The starting design is a 119-residue nanobody modelled against a DinB-like domain-containing protein from an unclassified Chloroflexota bacterium. All structures and binding outcomes here are computational estimates, and none has been measured.

Target sequence: MPNPLVQALIAHFDSVFEGPNGDYPAVLEALSGISVTQALWKPLPKQNSIWQIVEHLIASKEWQIDMLKQGQAASPVWTDHSGDEIEWQAALGQLRDAHHRLKLALAQVSEDELLTIPVAEWNRTLLELILSSGPAHEAHHAGQIDYLKGLQAK

Starting nanobody: EVQLVESGGGVVQPGGSLRLSCAASGSYGRVLAMAWYRQAPGKQRELVALITFIDETSSADSVKGRFTISRVNAKDTVYLQMNSLRPEDTALYYCYMLAKEGGRRPKYWGQGTLVTVSS

Co-folded model of the target and the binder:
């Protein structure tokens, strides 16, 4: 019989990333129709662009994969990004690929493993860490993306 | 050494069709995207169509509905099906590949294949 907790976790990750969820834009819904020009735009020089947010989400998903597989991971960092339409579309592809691989990693984790504390100093279960860095973090950034898109609609 | 080899170019009448292909060889890590560019005499090189490693496609407005990019095998080979060709499609068509090698994203270009649309 499939693991009900893990199934619910995967479904929640998908509702936040792919949608629909009925409450807020999913990550992919927020990203829909964004051109490379819109992706590179910054409202102020020190504000993150949509592209920077996408690259950060990729790094966050990779962090989660590493935590699920190894119980440790290097902290994701923010990076500047620029490029052309192909590089933008490739980044969107990398984001979807990372999400797919994250779901595969989640499917391999037991309930007992989710309740371990992989980094003693943090005193948080693996489940708490991936919920915080996964769906909660992604919903936050989906809101930022949607807002940045809205600022450029006119 | 990474090589992109285009084929399928030639001379065709207006309204005709051609199918370009591009095969990648060498050591280039993972493919992130492949694309076709074109450059007509006296013009800048322009993106025609792209396909990502998850088979998501996009094409320029000038060729939308007429040109289709595809991948049909897991060989890092891309095709450009070009239908309803017009004289303004005459150009040198270049294959392009964006790869991932660790933290690097190297870009590779083919030598180009000539497409001439004329009576």

Residues are numbered sequentially along each chain, without an antibody numbering scheme. The nanobody sits mainly on a target helix running from Glu85 through Asp97. At one end, target Ile86 is surrounded by binder Ala35, Tyr37, Leu47, Leu50, Tyr96 and Leu98. Further along, Thr52, Phe53 and Ile54 of CDR2 lie over target Gln89, Gly93, Gln94, Arg96 and Asp97, while Leu32 of CDR1 rests on Gln94. Salt bridges join binder Glu56 to target Arg96, binder Arg105 to target Glu55, and binder Lys107 to target Glu87.

Each mutant is made from the incumbent, the best design so far, and compared with it.

## Positions 52 and 96

Threonine 52 to serine with tyrosine 96 to asparagine gives a binder that is likely on par with the incumbent. Both side chains shrink: Ser52 in CDR2 now only grazes target Gln89, and Asn96 in CDR3 hardly reaches target Ile86. Binder Tyr37 and Leu47 also leave Ile86, while Ala33 settles against it. The contacts do not explain why these losses cost so little. The starting design remains the incumbent.

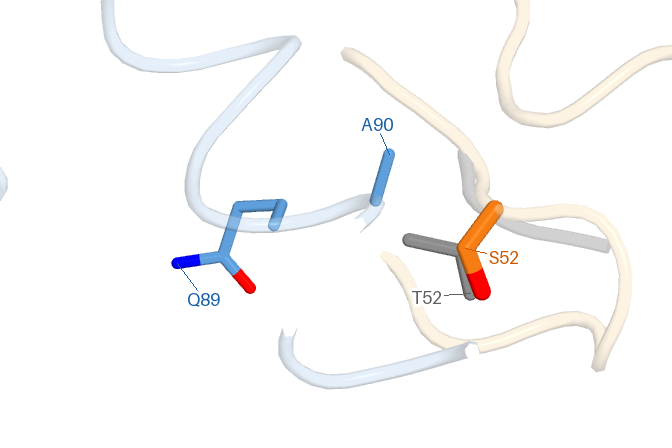
Threonine 52 to serine beside target Gln89 and Ala90, with the old side chain gray, the new one orange and target residues blue. Each close-up shows one of several predicted models, with close polar atoms joined by dashes; only those that persist from model to model count as bonds in the text.

## Position 52

Given threonine 52 to asparagine, the mutant is expected to fall short of the incumbent. Threonine lies against target Gln89, whereas asparagine hydrogen-bonds to that residue's backbone. An amide gives up contact with water to enter an interface, so the new bond may not repay both that cost and the lost packing in this setting. Thr52 stays.

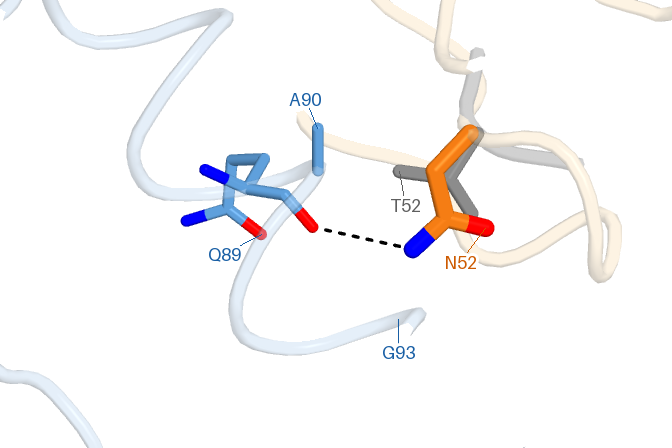
Threonine 52 to asparagine, with target Gln89, Ala90 and Gly93.

## Position 33

The alanine 33 to valine mutant, modelled with the target, is seemingly a weaker binder. Ala33 in CDR1 just brushes target Ile86 and Ala90, and with valine the complex has no reliable placement. There may be too little room for a branched side chain, though the uncertain model cannot confirm this. The replacement is dropped.

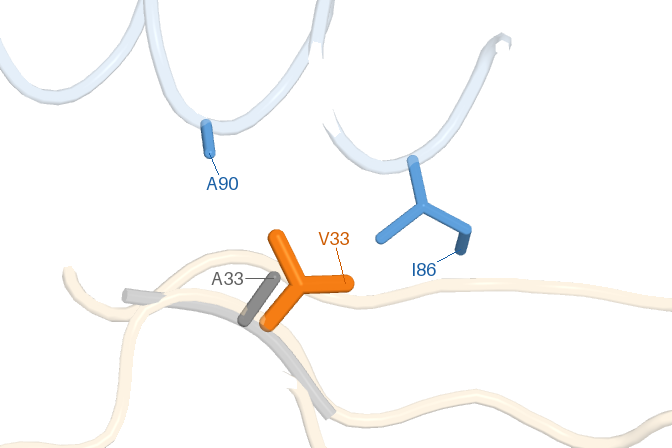
Alanine 33 to valine, near target Ile86 and Ala90.

## Positions 53 and 98

Where phenylalanine 53 to tryptophan and leucine 98 to isoleucine are made together, predicted affinity slips. Phe53 covers target Gly93, Gln94 and Asp97; the larger tryptophan keeps Gly93 but trades the others for Arg96. Ile98 in CDR3 retains target Ile86 and Glu87 and adds Ala90.

The surroundings rearrange too. Binder Arg30 gains a salt bridge to Asp97, Leu32 meets Ala90 and Ala33 meets Ile86. However, binder Leu47 loses Ile86, Ile54 loses Gly93, and Glu56 no longer lies against Arg96. The bulkier ring may displace its CDR2 neighbours, but the two replacements cannot be judged separately. Neither is kept.

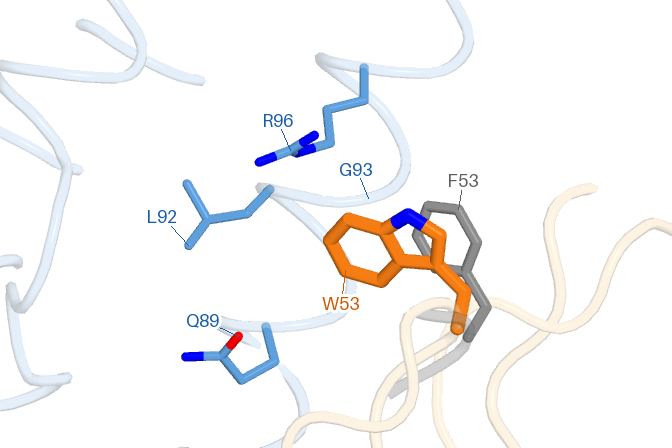
Phenylalanine 53 to tryptophan, with the old binder laid onto the new pose and target Gln89, Leu92, Gly93 and Arg96 drawn.

## Position 32

Leucine 32 to threonine, assessed against the target, brings a large predicted loss in affinity. Leu32 in CDR1 rests on target Gln94, and the threonine mutant finds no dependable binding position. A shorter, more polar side chain probably cannot supply the same nonpolar surface, and may also support the loop less well. Leu32 is retained.

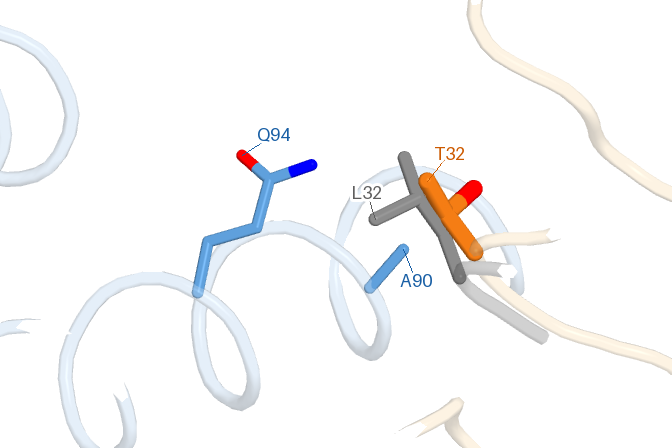
Leucine 32 to threonine, with target Ala90 and Gln94.

## Position 58

Serine 58 to lysine likely makes a better binder than the incumbent. Ser58 in CDR2 has no consistent contact with the target. Lysine is long enough to lie along target Glu85 and Gln89, and its positive tip forms a salt bridge with Glu85. The gain plausibly comes from putting an idle position to work at the acidic end of the site, with no other contact lost. This mutant becomes the incumbent.

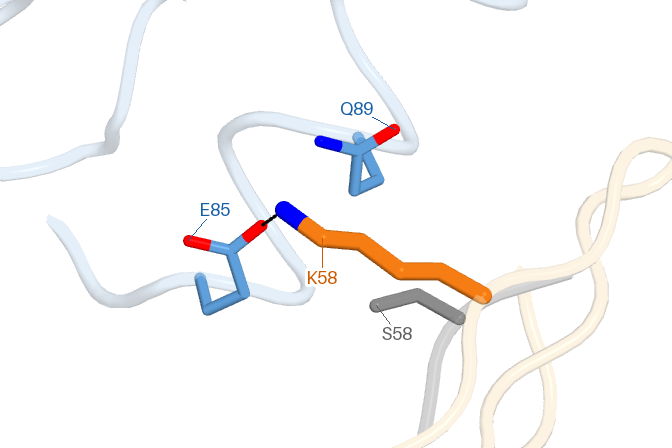
Serine 58 to lysine, beside target Glu85 and Gln89.

## Positions 53 and 105

Given phenylalanine 53 to methionine and arginine 105 to glutamine, the mutant is expected to surpass the incumbent. Met53 covers the same target Gly93, Gln94 and Asp97 as the ring does, and neighbouring Ile54 now reaches Asp97 as well. In CDR3, Gln105 gives up arginine's salt bridge to target Glu55 and its hydrogen bond to Gln94, keeping only a faint touch on Gln94.

Flexible methionine may fit more closely over the patch that Gly93 leaves open on the helix, but neither replacement is tested alone. Both are carried forward, alongside Lys58.

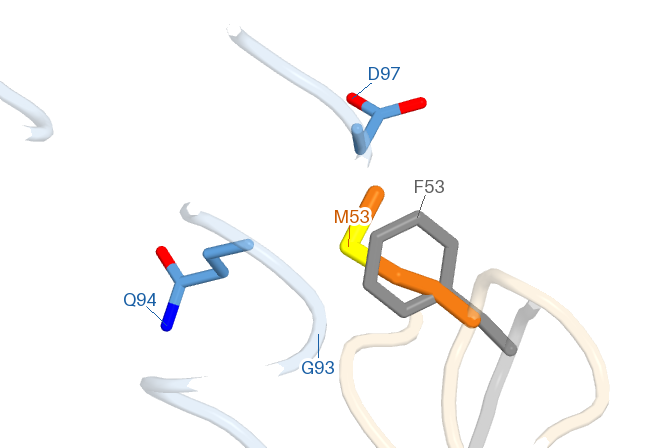
Phenylalanine 53 to methionine, over target Gly93, Gln94 and Asp97.

## Positions 30 and 50

The mutant with arginine 30 to glutamine and leucine 50 to aspartate is seemingly a far weaker binder in the model. In the incumbent, Arg30 of CDR1 pairs with target Asp97, although it also lies near the positive Arg101. Leu50 of CDR2 sits on target Ile86 and Gln89.

The mutant cannot be placed with confidence, so its contacts are unknown. Aspartate would put a negative charge against hydrophobic Ile86 and near Glu85, and glutamine cannot form the salt bridge. Either could contribute, and both are discarded.

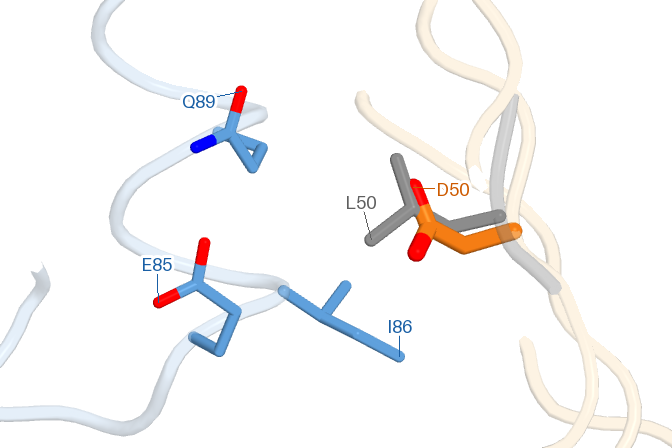
Leucine 50 to aspartate, with target Glu85, Ile86 and Gln89.

## Position 50

Where leucine 50 to arginine is made, predicted affinity falls. Arginine still lies on target Ile86 and Gln89, and binder Tyr37 and Leu47 regain Ile86. But binder Ala33 loses Ile86, Leu47 loses Glu85, and the salt bridge from Lys58 to Glu85 disappears. A long, positive side chain here may crowd or repel Lys58, so a charge that suits the target's acidic end can still be misplaced. Leu50 stays.

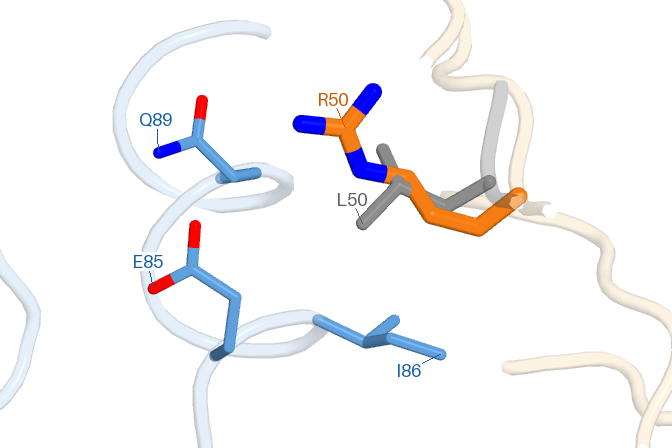
Leucine 50 to arginine, with target Glu85, Ile86 and Gln89.

## Positions 54 and 100

Isoleucine 54 to glycine with lysine 100 to leucine yields a computed loss in affinity. Ile54 in CDR2 spans target Gly93, Arg96 and Asp97, while glycine, with no side chain, holds on to none of them. Position 100 in CDR3 only skims target Gln94, whether lysine or leucine. The missing packing and a looser CDR2 are the likelier causes, though the pair is not separated. The incumbent is unchanged.

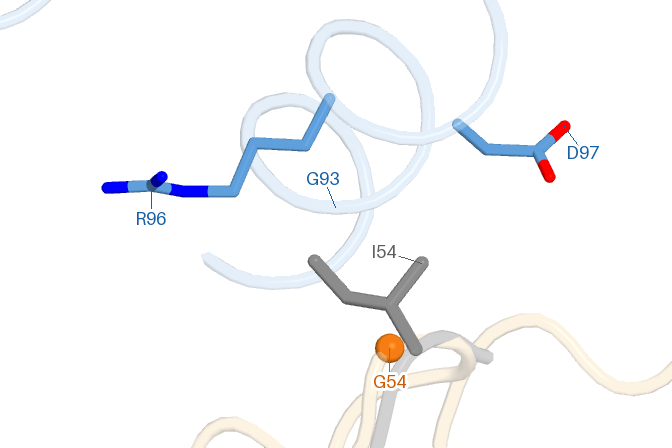
Isoleucine 54 to glycine, near target Gly93, Arg96 and Asp97.

## Positions 50 and 53

Leucine 50 to methionine with methionine 53 to serine likely makes a much poorer binder than the incumbent. Met50 keeps leucine's contacts with target Ile86 and Gln89, but the small, polar Ser53 leaves Gly93, Gln94 and Asp97 altogether. Binder Leu47 also comes off Glu85, and Thr52 off Gln89. Losing the cover at position 53 is the most evident explanation, although Met50 may share the blame. Neither replacement is adopted.

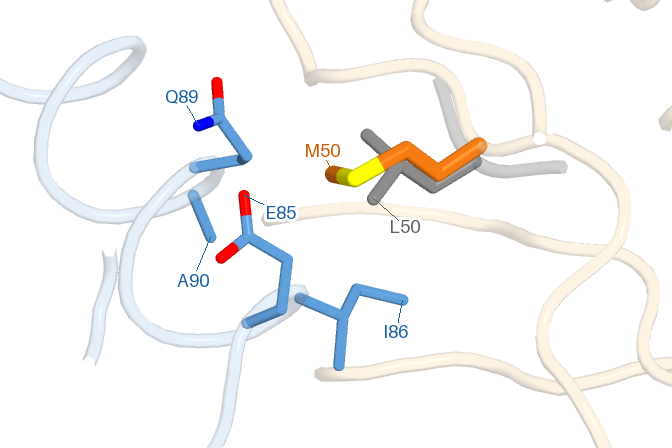
Leucine 50 to methionine, with target Glu85, Ile86, Gln89 and Ala90.

## Position 52 on the current incumbent

Given threonine 52 to asparagine, now in the presence of Met53, Lys58 and Gln105, the mutant is expected to roughly equal the incumbent. Once again, packing on target Gln89 is exchanged for a hydrogen bond to its backbone. The same exchange is unfavourable in the starting design, which suggests that its value depends on the surrounding residues. Thr52 remains in the incumbent.

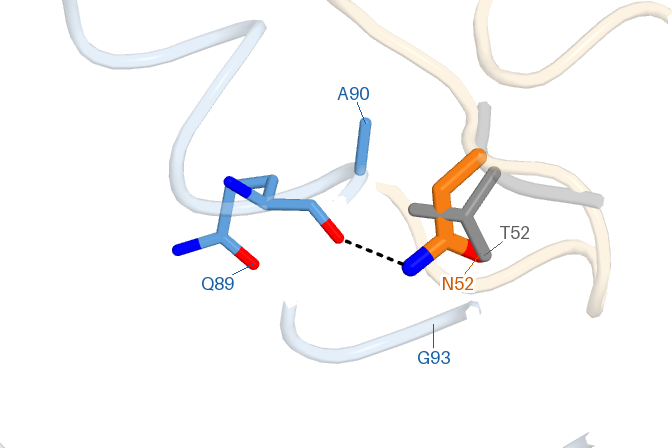
Threonine 52 to asparagine, shown with target Gln89, Ala90 and Gly93.

## Positions 52 and 54

The mutant combining threonine 52 to asparagine with isoleucine 54 to valine is seemingly a stronger binder when modelled with the target. Asn52 makes its hydrogen bond to the backbone of target Gln89. The shorter Val54 releases target Gly93 but stays on Arg96 and Asp97, and binder Leu50 extends its contact to Glu85.

Since Asn52 alone is about neutral in this background, valine appears to tip the balance, either by itself or in partnership with asparagine. Trimming one carbon may let CDR2 seat better while keeping the packing that glycine lacks. Both replacements enter the incumbent.

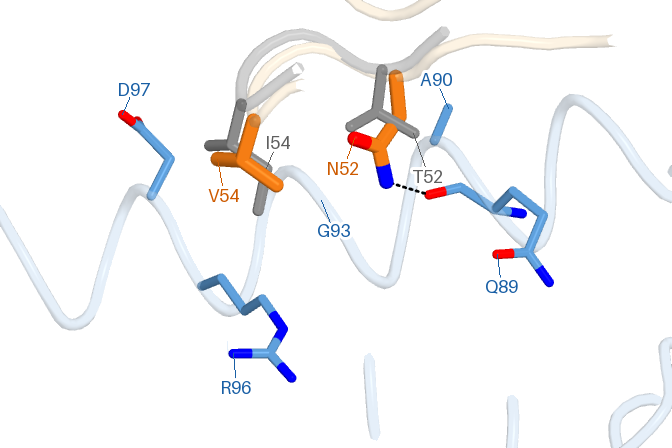
Isoleucine 54 to valine and threonine 52 to asparagine, with target Gln89, Ala90, Gly93, Arg96 and Asp97.

## Positions 50 and 96

Where leucine 50 to glutamate and tyrosine 96 to histidine are combined, predicted affinity drops. Glu50 still touches target Glu85 and Gln89, but it loses Ile86 and brings its negative charge close to that of Glu85. His96 stays on Ile86, as tyrosine does. Binder Lys58 comes away from Gln89, while Lys107 gains a salt bridge to target Asp84 and packing on Glu87. Repulsion and lost hydrophobic contact at position 50 probably outweigh these gains, though histidine's share is unknown. The pair is not kept.

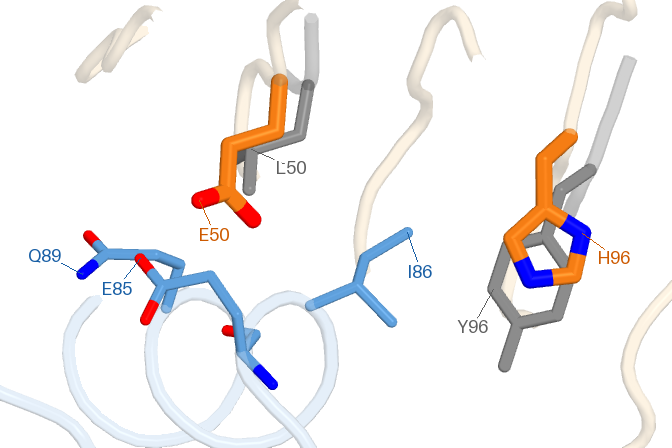
Leucine 50 to glutamate and tyrosine 96 to histidine, with target Glu85, Ile86 and Gln89.

## Position 58, from lysine

Lysine 58 to proline gives a predicted loss in affinity. Proline still meets target Gln89 but cannot form the salt bridge to Glu85, and binder Leu50 loses Glu85 too. Together with the serine comparison, this suggests that lysine's reach and charge matter, although proline may also strain the backbone. Lys58 stays.

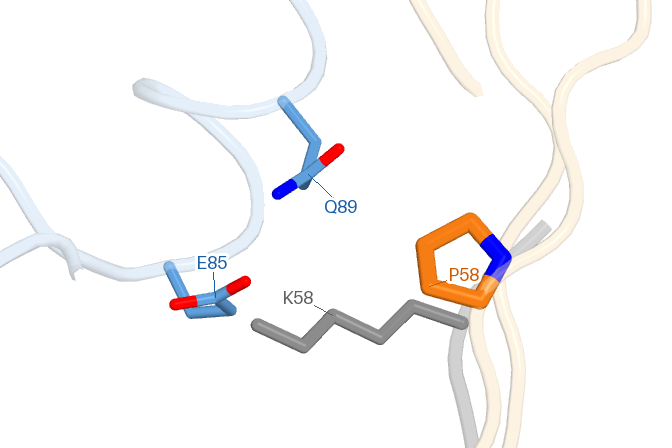
Lysine 58 to proline, beside target Glu85 and Gln89.

## The resulting design and what the target wants

The best design overall carries Asn52, Met53, Val54, Lys58 and Gln105. It has a confidently modelled interface and is predicted to bind far better than the starting nanobody.

Final nanobody: EVQLVESGGGVVQPGGSLRLSCAASGSYGRVLAMAWYRQAPGKQRELVALINMVDETKSADSVKGRFTISRVNAKDTVYLQMNSLRPEDTALYYCYMLAKEGGRQPKYWGQGTLVTVSS

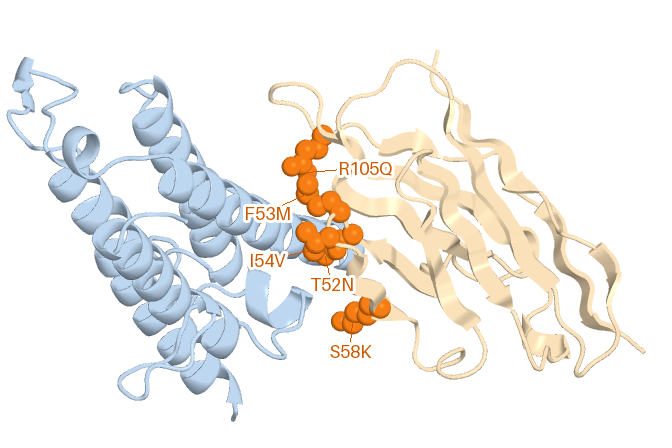
The whole final complex, with the target pale blue, the binder pale orange and side chains that differ from the start as orange spheres.

The predictions favor a binder that lays moderately sized nonpolar side chains along the target helix, with complementary charges around them. At target Ile86, they favor leucine at binder position 50 and a small alanine at 33, with Tyr96 also in contact. Further along, they favor leucine at 32 on target Gln94, methionine at 53 over Gly93, Gln94 and Asp97, and valine at 54 on Arg96 and Asp97. Asparagine at 52, bonded to the Gln89 backbone, is favored only in company with Val54.

The best-supported charge is binder Lys58 facing target Glu85. The final model also pairs binder Arg30 with Asp97, Glu56 with Arg96 and Lys107 with Glu87, though none of these is tested alone. The salt bridge from Arg105 appears dispensable.

The predictions argue against threonine at 32, valine at 33, proline at 58 and arginine at 50. With less certainty, because each comes with another replacement, they also disfavor an acidic residue at 50, tryptophan or serine at 53, and glycine at 54.